# Binder substitutions against a Brevibacterium META domain

The target is a META domain-containing protein from Brevibacterium.

Target sequence: MESSQQPTTQEPRSIVGTWGSDEKSHPYLTFSADGRVEGTDGCNGIFTSYEQTNDGAELEPYISTRRACVGIDPWLKDVTRVAMNGDELVAYSGSDRLGVLKREGDTPGPVHS

Starting minibinder: SLRVVKKVKANIEKEDSLRSIFRNFIKDFLGEKELDKTVENMVSALKWMAKNDENPFEMKLGGKLKLRVDVTMKDGKIVKLVMKAFSELGN

Folding the sequences together gives this model.
Amino acid sequence: MESSQQPTTQEPRSIVGTWGSDEKSHPYLTFSADGRVEGTDGCNGIFTSYEQTNDGAELEPYISTRRACVGIDPWLKDVTRVAMNGDELVAYSGSDRLGVLKREGDTPGPVHS
Amino acid sequence: SLRVVKKVKANIEKEDSLRSIFRNFIKDFLGEKELDKTVENMVSALKWMAKNDENPFEMKLGGKLKLRVDVTMKDGKIVKLVMKAFSELGN
């Protein structure tokens, strides 16, 4: 059964895509349509799968790398679920709110001098 | 307090050999339903660490199993792998 949907002017409601922070360490999560998640907490990589929920996703226990990074707060490190709120993605570890990522559009628009 | 509980040393002929090595290495630690997706995530993690020149490096599977991985690269491809798993003894 195909979805009957009209093109809308609203932001995509899909979790698929990249969500990041503008911090120097640039933590981010990229959700792929094939059900995989990859990214970083700004220090170590995050690699896992997700199950889509009504408002976001629940992440499987994940593989992370284990290097040490001085001066980095890897607050995304223990993420277990995320919830979309417009252009924001709120990250949680269980019931604990970790922080917020923003949808990062692919805007390699013209760099203008 | 860490104890090596499994190790493998292997030459990598192609990427599917890597998947087989990972699967055989972790099958005693995970359920059958989780193996294939975990193997793909391990492959992605390995490629990420290799691209970032992190060698040797450590992985943590699901917060339980600590792995140390050392790879040899040739022409941008992984050709050899040494991997050890460690138990975090509770003391």

All structures and effects below are computed predictions, plausible but never measured.

## P56A

Problem: How does P56A, in the binder's second strand, compare with the starting design?

Solution: It is predicted to be strongly beneficial. P56 has no steady contact, whereas A56 forms a backbone hydrogen bond with target R66. Binder E54 gains a hydrogen bond to target T65, and binder F57 settles against target I63 and T65, although binder L61 leaves I63. Proline's rigid ring and missing amide hydrogen probably hinder strand pairing here. This candidate becomes the reference, the best design so far.

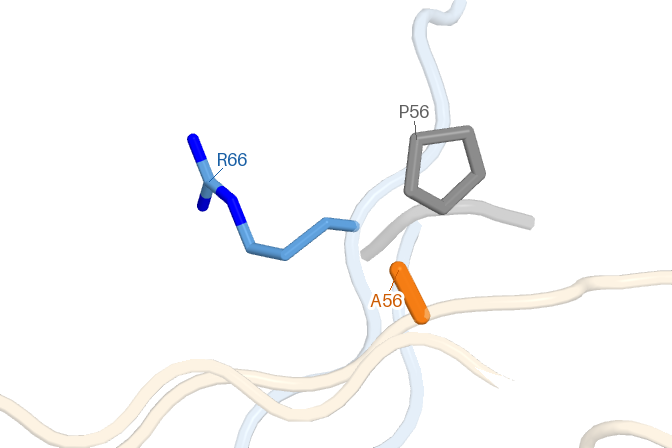
P56A beside target R66, with the old side chain gray, the new one orange and target residues blue. These views use one predicted model apiece and draw its polar contacts as dashes; the discussion ignores those that don't recur across predictions.

## E34V and K60I

Problem: What follows from E34V in the binder's second helix, with K60I in its second strand?

Solution: The candidate is far inferior by the score. Binder E34 lies near the like-charged target E60, and binder K60 grazes target P61 and Y62; neither replacement makes steady contact. The pose shifts, bringing binder L81 to target I63 and S64 but breaking the hydrogen bonds to target T65 and R66. That rearrangement may outweigh any relief of repulsion, though neither substitution can be singled out.

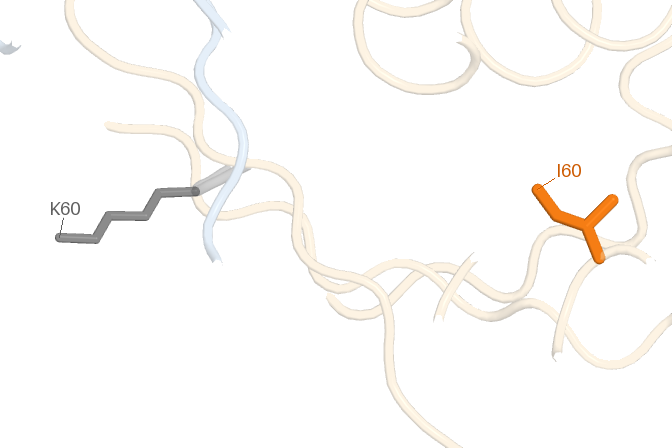
K60I, with no target residue close enough to draw.

## E54P and F57P

Problem: What happens with E54P in a binder loop and F57P in the strand that follows?

Solution: The pair is predicted to be severely deleterious. P54 gives up the hydrogen bond to target T65 and only brushes target R67, while P57 loses phenylalanine's contacts with target I63 and T65. The binder shifts, and its A56 and E58 lose their backbone bonds to target R66 and S64. The prolines plausibly disrupt both packing and strand pairing.

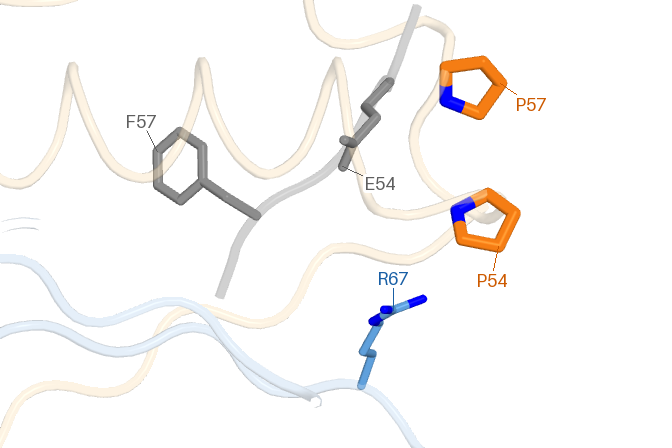
E54P and F57P, shown with target R67.

## K51E

Problem: Does reversing a charge on the binder's second helix, K51E, matter?

Solution: The substitution is predicted to be neutral. Neither side chain engages the target steadily, which likely explains why either charge serves. The reference still carries only P56A.

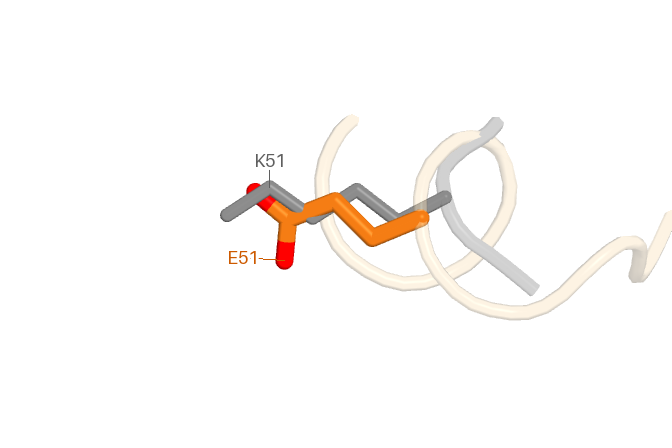
K51E, with no target residue within drawing range.

## A45V and W48Q

Problem: How does the binder's second helix take A45V with W48Q?

Solution: This candidate falls far below the reference by the score, and its placement on the target is uncertain. In the reference, binder A45 rests against target F47, and binder W48 covers target T40, G45, F47 and T65. Valine may crowd a tight spot, and glutamine lacks a broad ring, but their effects cannot be separated.

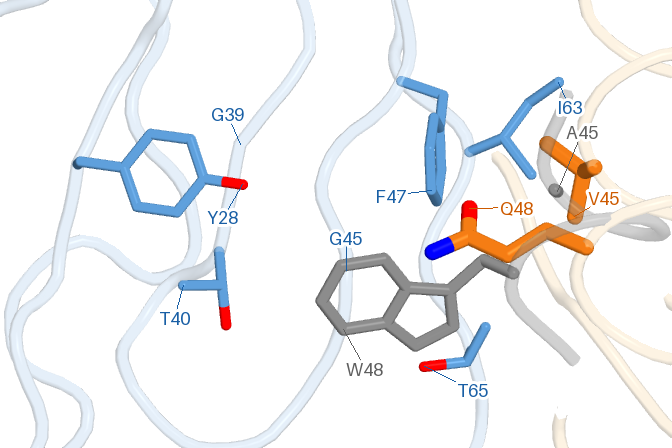
A45V and W48Q among target residues including T40, G45, F47 and T65.

## F57E

Problem: What does F57E alone do in the binder's second strand?

Solution: It is predicted to be highly deleterious, and no reliable pose emerges. Binder F57 lies against target I63 and T65. Glutamate would put a charge against their nonpolar surfaces, so this position appears to need hydrophobic packing.

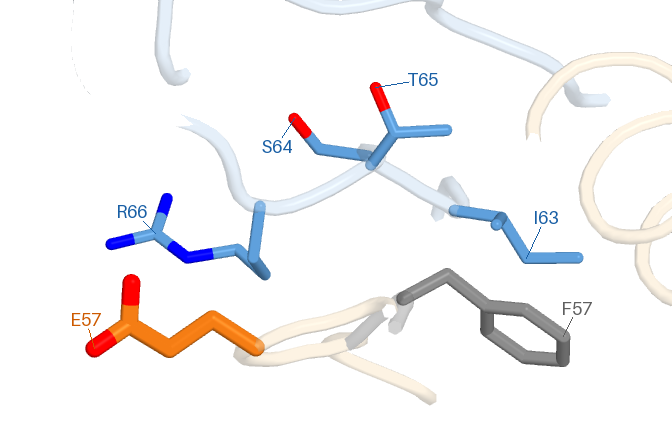
F57E laid onto the earlier pose, near target I63, S64, T65 and R66.

## W48Q and M59L

Problem: How does W48Q fare alongside M59L, in the binder's second strand?

Solution: By the score, the combination is greatly inferior. Q48 keeps only target F47 from tryptophan's footprint, and binder M49 and F57 lose target T65. L59 retains methionine's contact with target I63 and adds P61, while binder K60 gains a backbone bond to target Y62. Losing the aromatic ring is the likelier cause, since both W48Q candidates suffer, though neither isolates it.

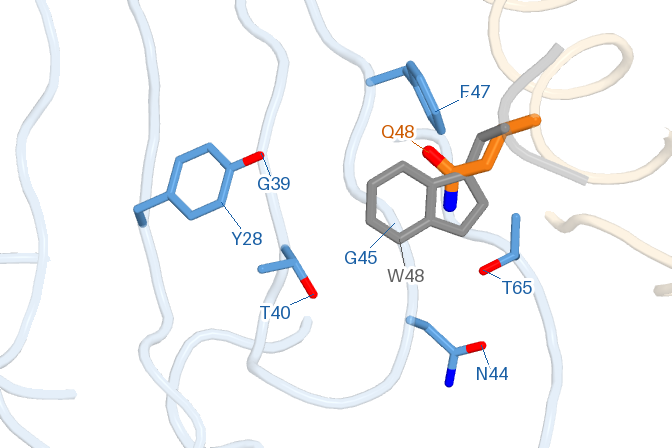
W48Q with target residues including T40, G45, F47 and T65.

## E54I and K60P

Problem: What is the effect of E54I in the binder's loop, with K60P in its second strand?

Solution: Together they are predicted to be beneficial. I54 trades glutamate's hydrogen bond to target T65 for nonpolar contact and still touches target R67. P60 nestles against target P61, which lysine only skims, and binder W48 reaches target N44. Closer packing may explain the gain. Both substitutions join P56A in the new reference.

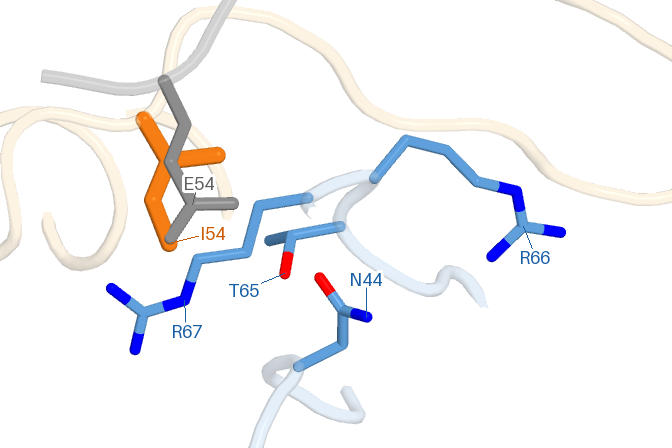
E54I near target N44, T65, R66 and R67.

## I54E

Problem: What if I54E restores the binder's loop glutamate while P60 stays?

Solution: The result is about level by the score. Where isoleucine packs, E54 hydrogen-bonds to target T65 and forms a salt bridge with target R67. Binder N41 gains a bond to the backbone of target T48, and binder W48 loses target N44. Either chemistry seems to suit position 54, suggesting that K60P supplies much of the preceding gain. The reference keeps I54.

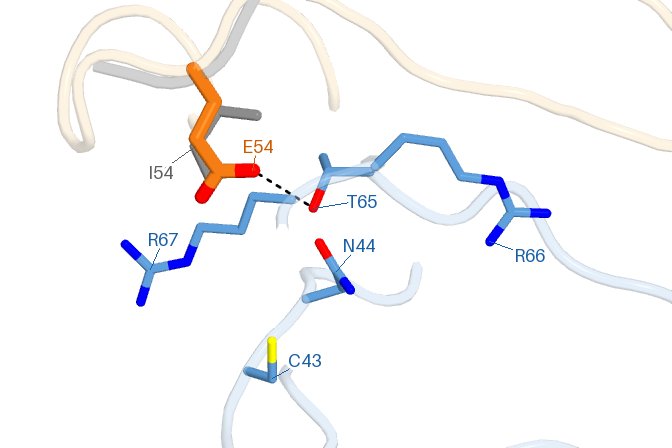
I54E beside target N44, T65, R66 and R67.

## A45G and A50L

Problem: What comes of A45G and A50L, both in the binder's second helix?

Solution: A large deleterious effect is predicted. G45 scarcely reaches target F47, against which alanine's methyl group fits. Position 50 has no steady contact before or after, and binder R68 comes near the like-charged target R66. Glycine may leave a gap and loosen the helix, although A50L could contribute.

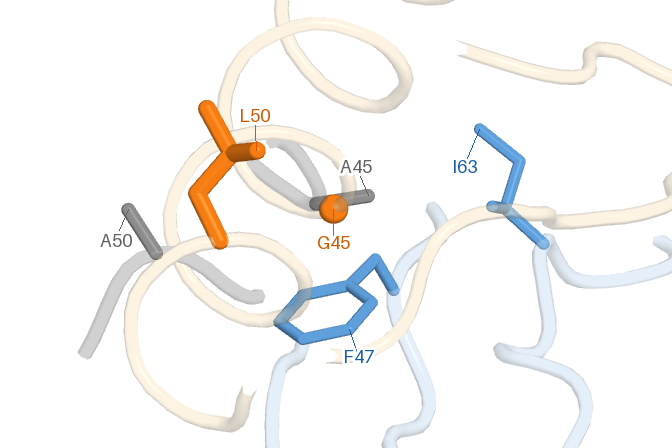
A45G and A50L, shown with target F47 and I63.

## K37L and N41D

Problem: How do K37L and N41D, earlier in that binder helix, compare with the reference?

Solution: The candidate is inferior by the score. L37 loses lysine's faint contact with target S49. D41 stays against target F47 and T48 but exchanges asparagine's hydrogen bond to S49 for a salt bridge with target R36. Binder W48 also loses target N44. The new charge pair apparently fails to offset these losses, whichever substitution is responsible.

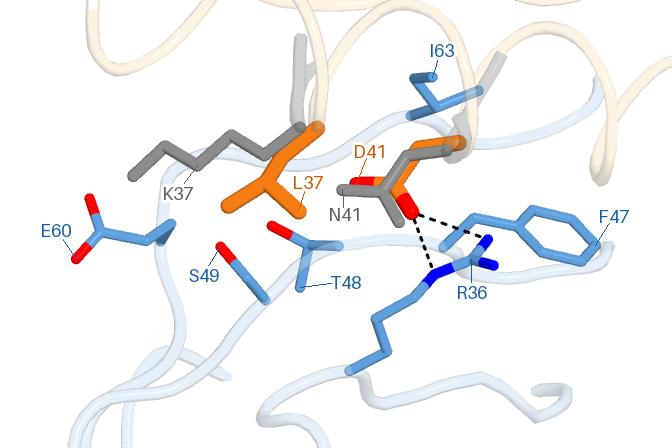
K37L and N41D near target R36, F47, T48 and S49.

## V5I and I12V

Problem: Do V5I in the binder's first strand and I12V in a loop alter the outcome?

Solution: The prediction is neutral. Both are conservative exchanges at positions with no steady target contact before or after, and neither is carried forward.

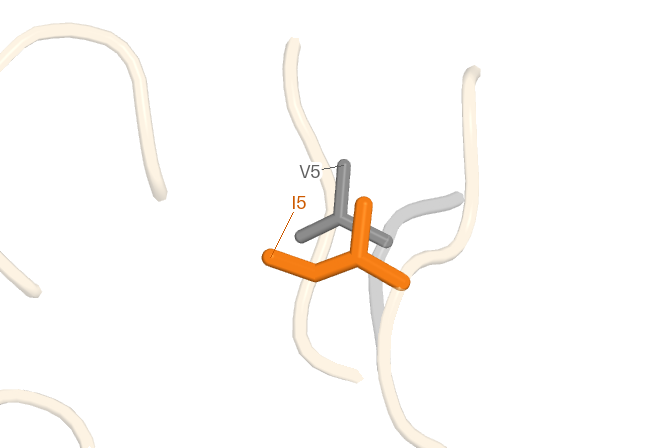
V5I, with no target residue near enough to show.

## A56D

Problem: What does a negative charge in the binder's second strand, A56D, achieve?

Solution: It leaves the design about even by the score. D56 forms a salt bridge with target R66 in place of alanine's backbone bond. Binder N41 gains contact with target R36, while binder R68 approaches R66, a like charge. These changes may cancel, and A56 stays.

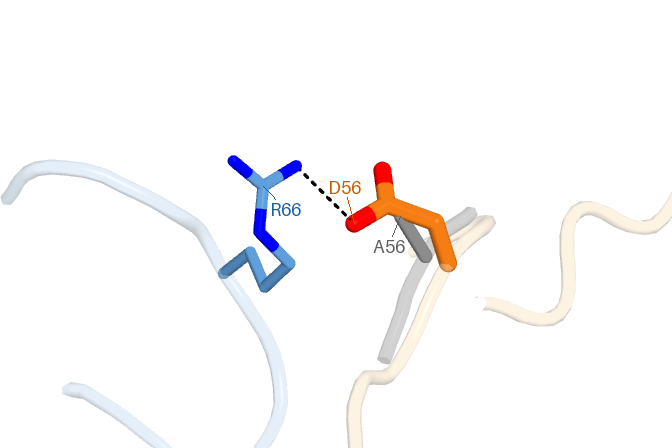
A56D next to target R66.

## L46A

Problem: What is the effect of trimming a side chain in the binder's second helix with L46A?

Solution: No appreciable change is predicted. Unlike neighbouring A45, binder position 46 makes no steady target contact as either residue, so its bulk seems dispensable for the interface. The reference keeps leucine.

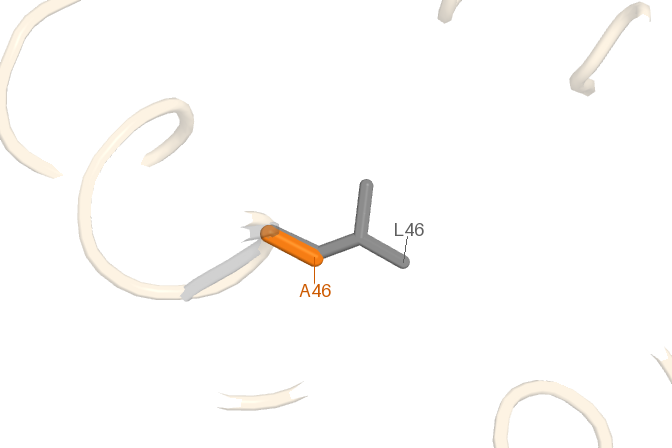
L46A, with no target residue close enough to appear.

## A56I

Problem: How does a branched side chain, A56I, fare in the binder's second strand?

Solution: It too is predicted to be neutral. I56 preserves the backbone bond to target R66 and adds packing against that residue, while binder K37 leans on target S49. The extra contact brings no evident benefit, so alanine remains.

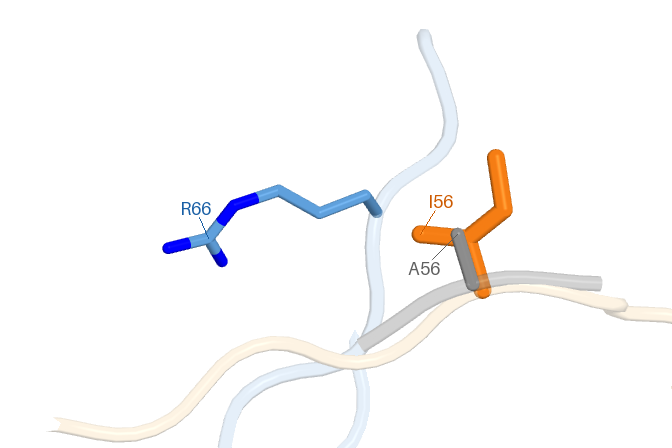
A56I alongside target R66.

## A56N

Problem: What about a polar, uncharged residue at that binder position, A56N?

Solution: By the score, candidate and reference are comparable. N56 makes the same backbone bond to target R66 as alanine. With alanine, aspartate, isoleucine and asparagine all performing alike, the original gain probably comes from removing proline.

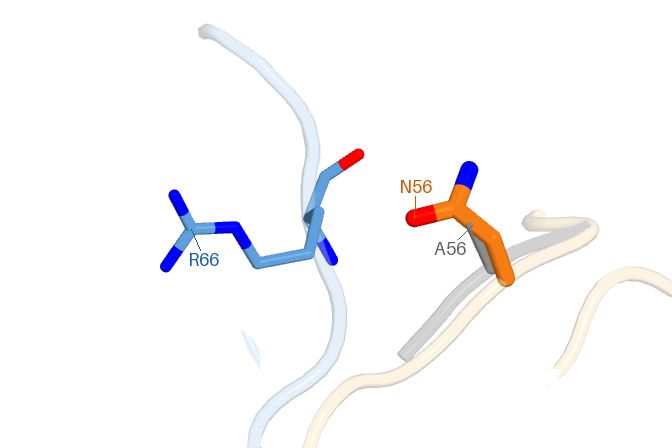
N56 from the A56N substitution, beside target R66.

## W48Y

Problem: What happens when W48Y changes the aromatic ring on the binder's second helix?

Solution: The exchange is predicted to be neutral. Y48 keeps tryptophan's packing with target N44, G45 and F47, loses target T65, and hydrogen-bonds to target T40. Set against the glutamine candidates, this suggests that the patch favors a flat ring without requiring tryptophan. The reference retains W48.

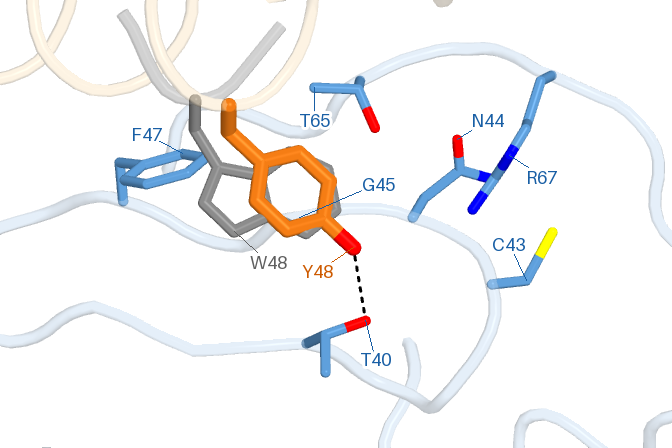
W48Y among target residues including T40, N44, G45, F47 and T65.

## E40M and A45G

Problem: How does A45G fare when paired with E40M in the same binder helix?

Solution: The candidate is far inferior by the score, with no dependable placement on the target. In the reference, binder E40 only grazes target R36, whereas binder A45 sits against target F47. Both A45G candidates do poorly, which points toward the glycine without isolating it.

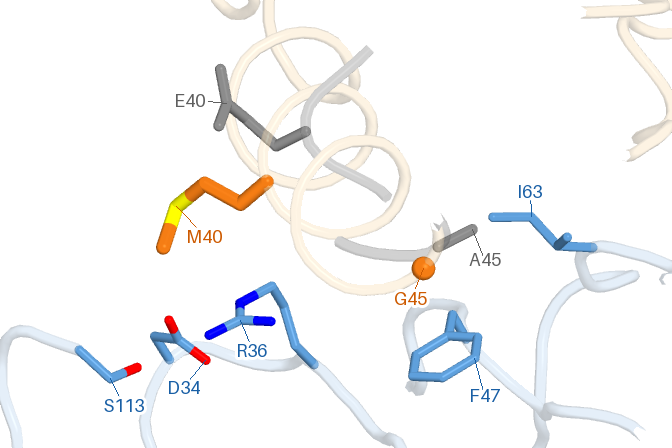
E40M and A45G near target R36, F47 and I63.

## The resulting design

The best design carries E54I, P56A and K60P. It is far superior to the start by the score, and its interface is predicted with confidence.

Final sequence: SLRVVKKVKANIEKEDSLRSIFRNFIKDFLGEKELDKTVENMVSALKWMAKNDINAFEMPLGGKLKLRVDVTMKDGKIVKLVMKAFSELGN

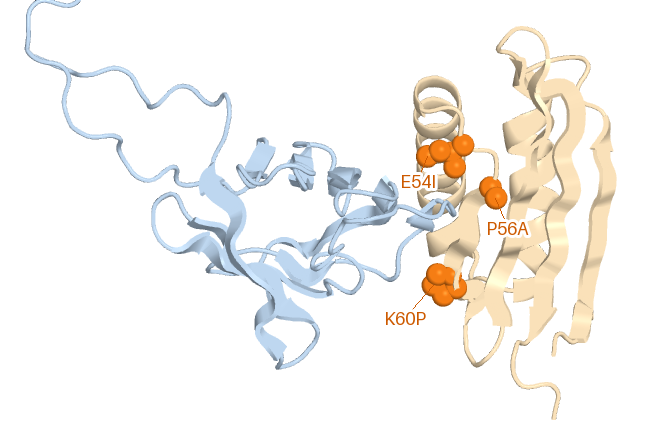
The whole final complex, with the target pale blue, the binder pale orange and side chains that differ from the start as orange spheres.

## What this target wants from a binder

The predictions favor a helix covering target F47 and a strand paired with target S64 and R66. On the binder's helix, they favor tryptophan or tyrosine at 48, alanine at 45, and asparagine at 41 for its bond to target S49. Candidates with Q48, G45 or V45 fare much worse, though always with a second substitution.

On the binder's strand, the predictions favor keeping F57 against target I63 and T65, a surface also covered by binder M42, M49 and M59. Binder E58, never varied, supplies a backbone bond to target S64 and a salt bridge with R66. Binder position 56 accepts varied side chains, and 54 takes isoleucine or glutamate.

Proline appears useful at binder position 60, against target P61, but is best avoided at 56 and at 54 and 57 together, as is glutamate at 57. Added salt bridges bring no predicted gain in these candidates, so preserving backbone pairing and close nonpolar packing takes priority.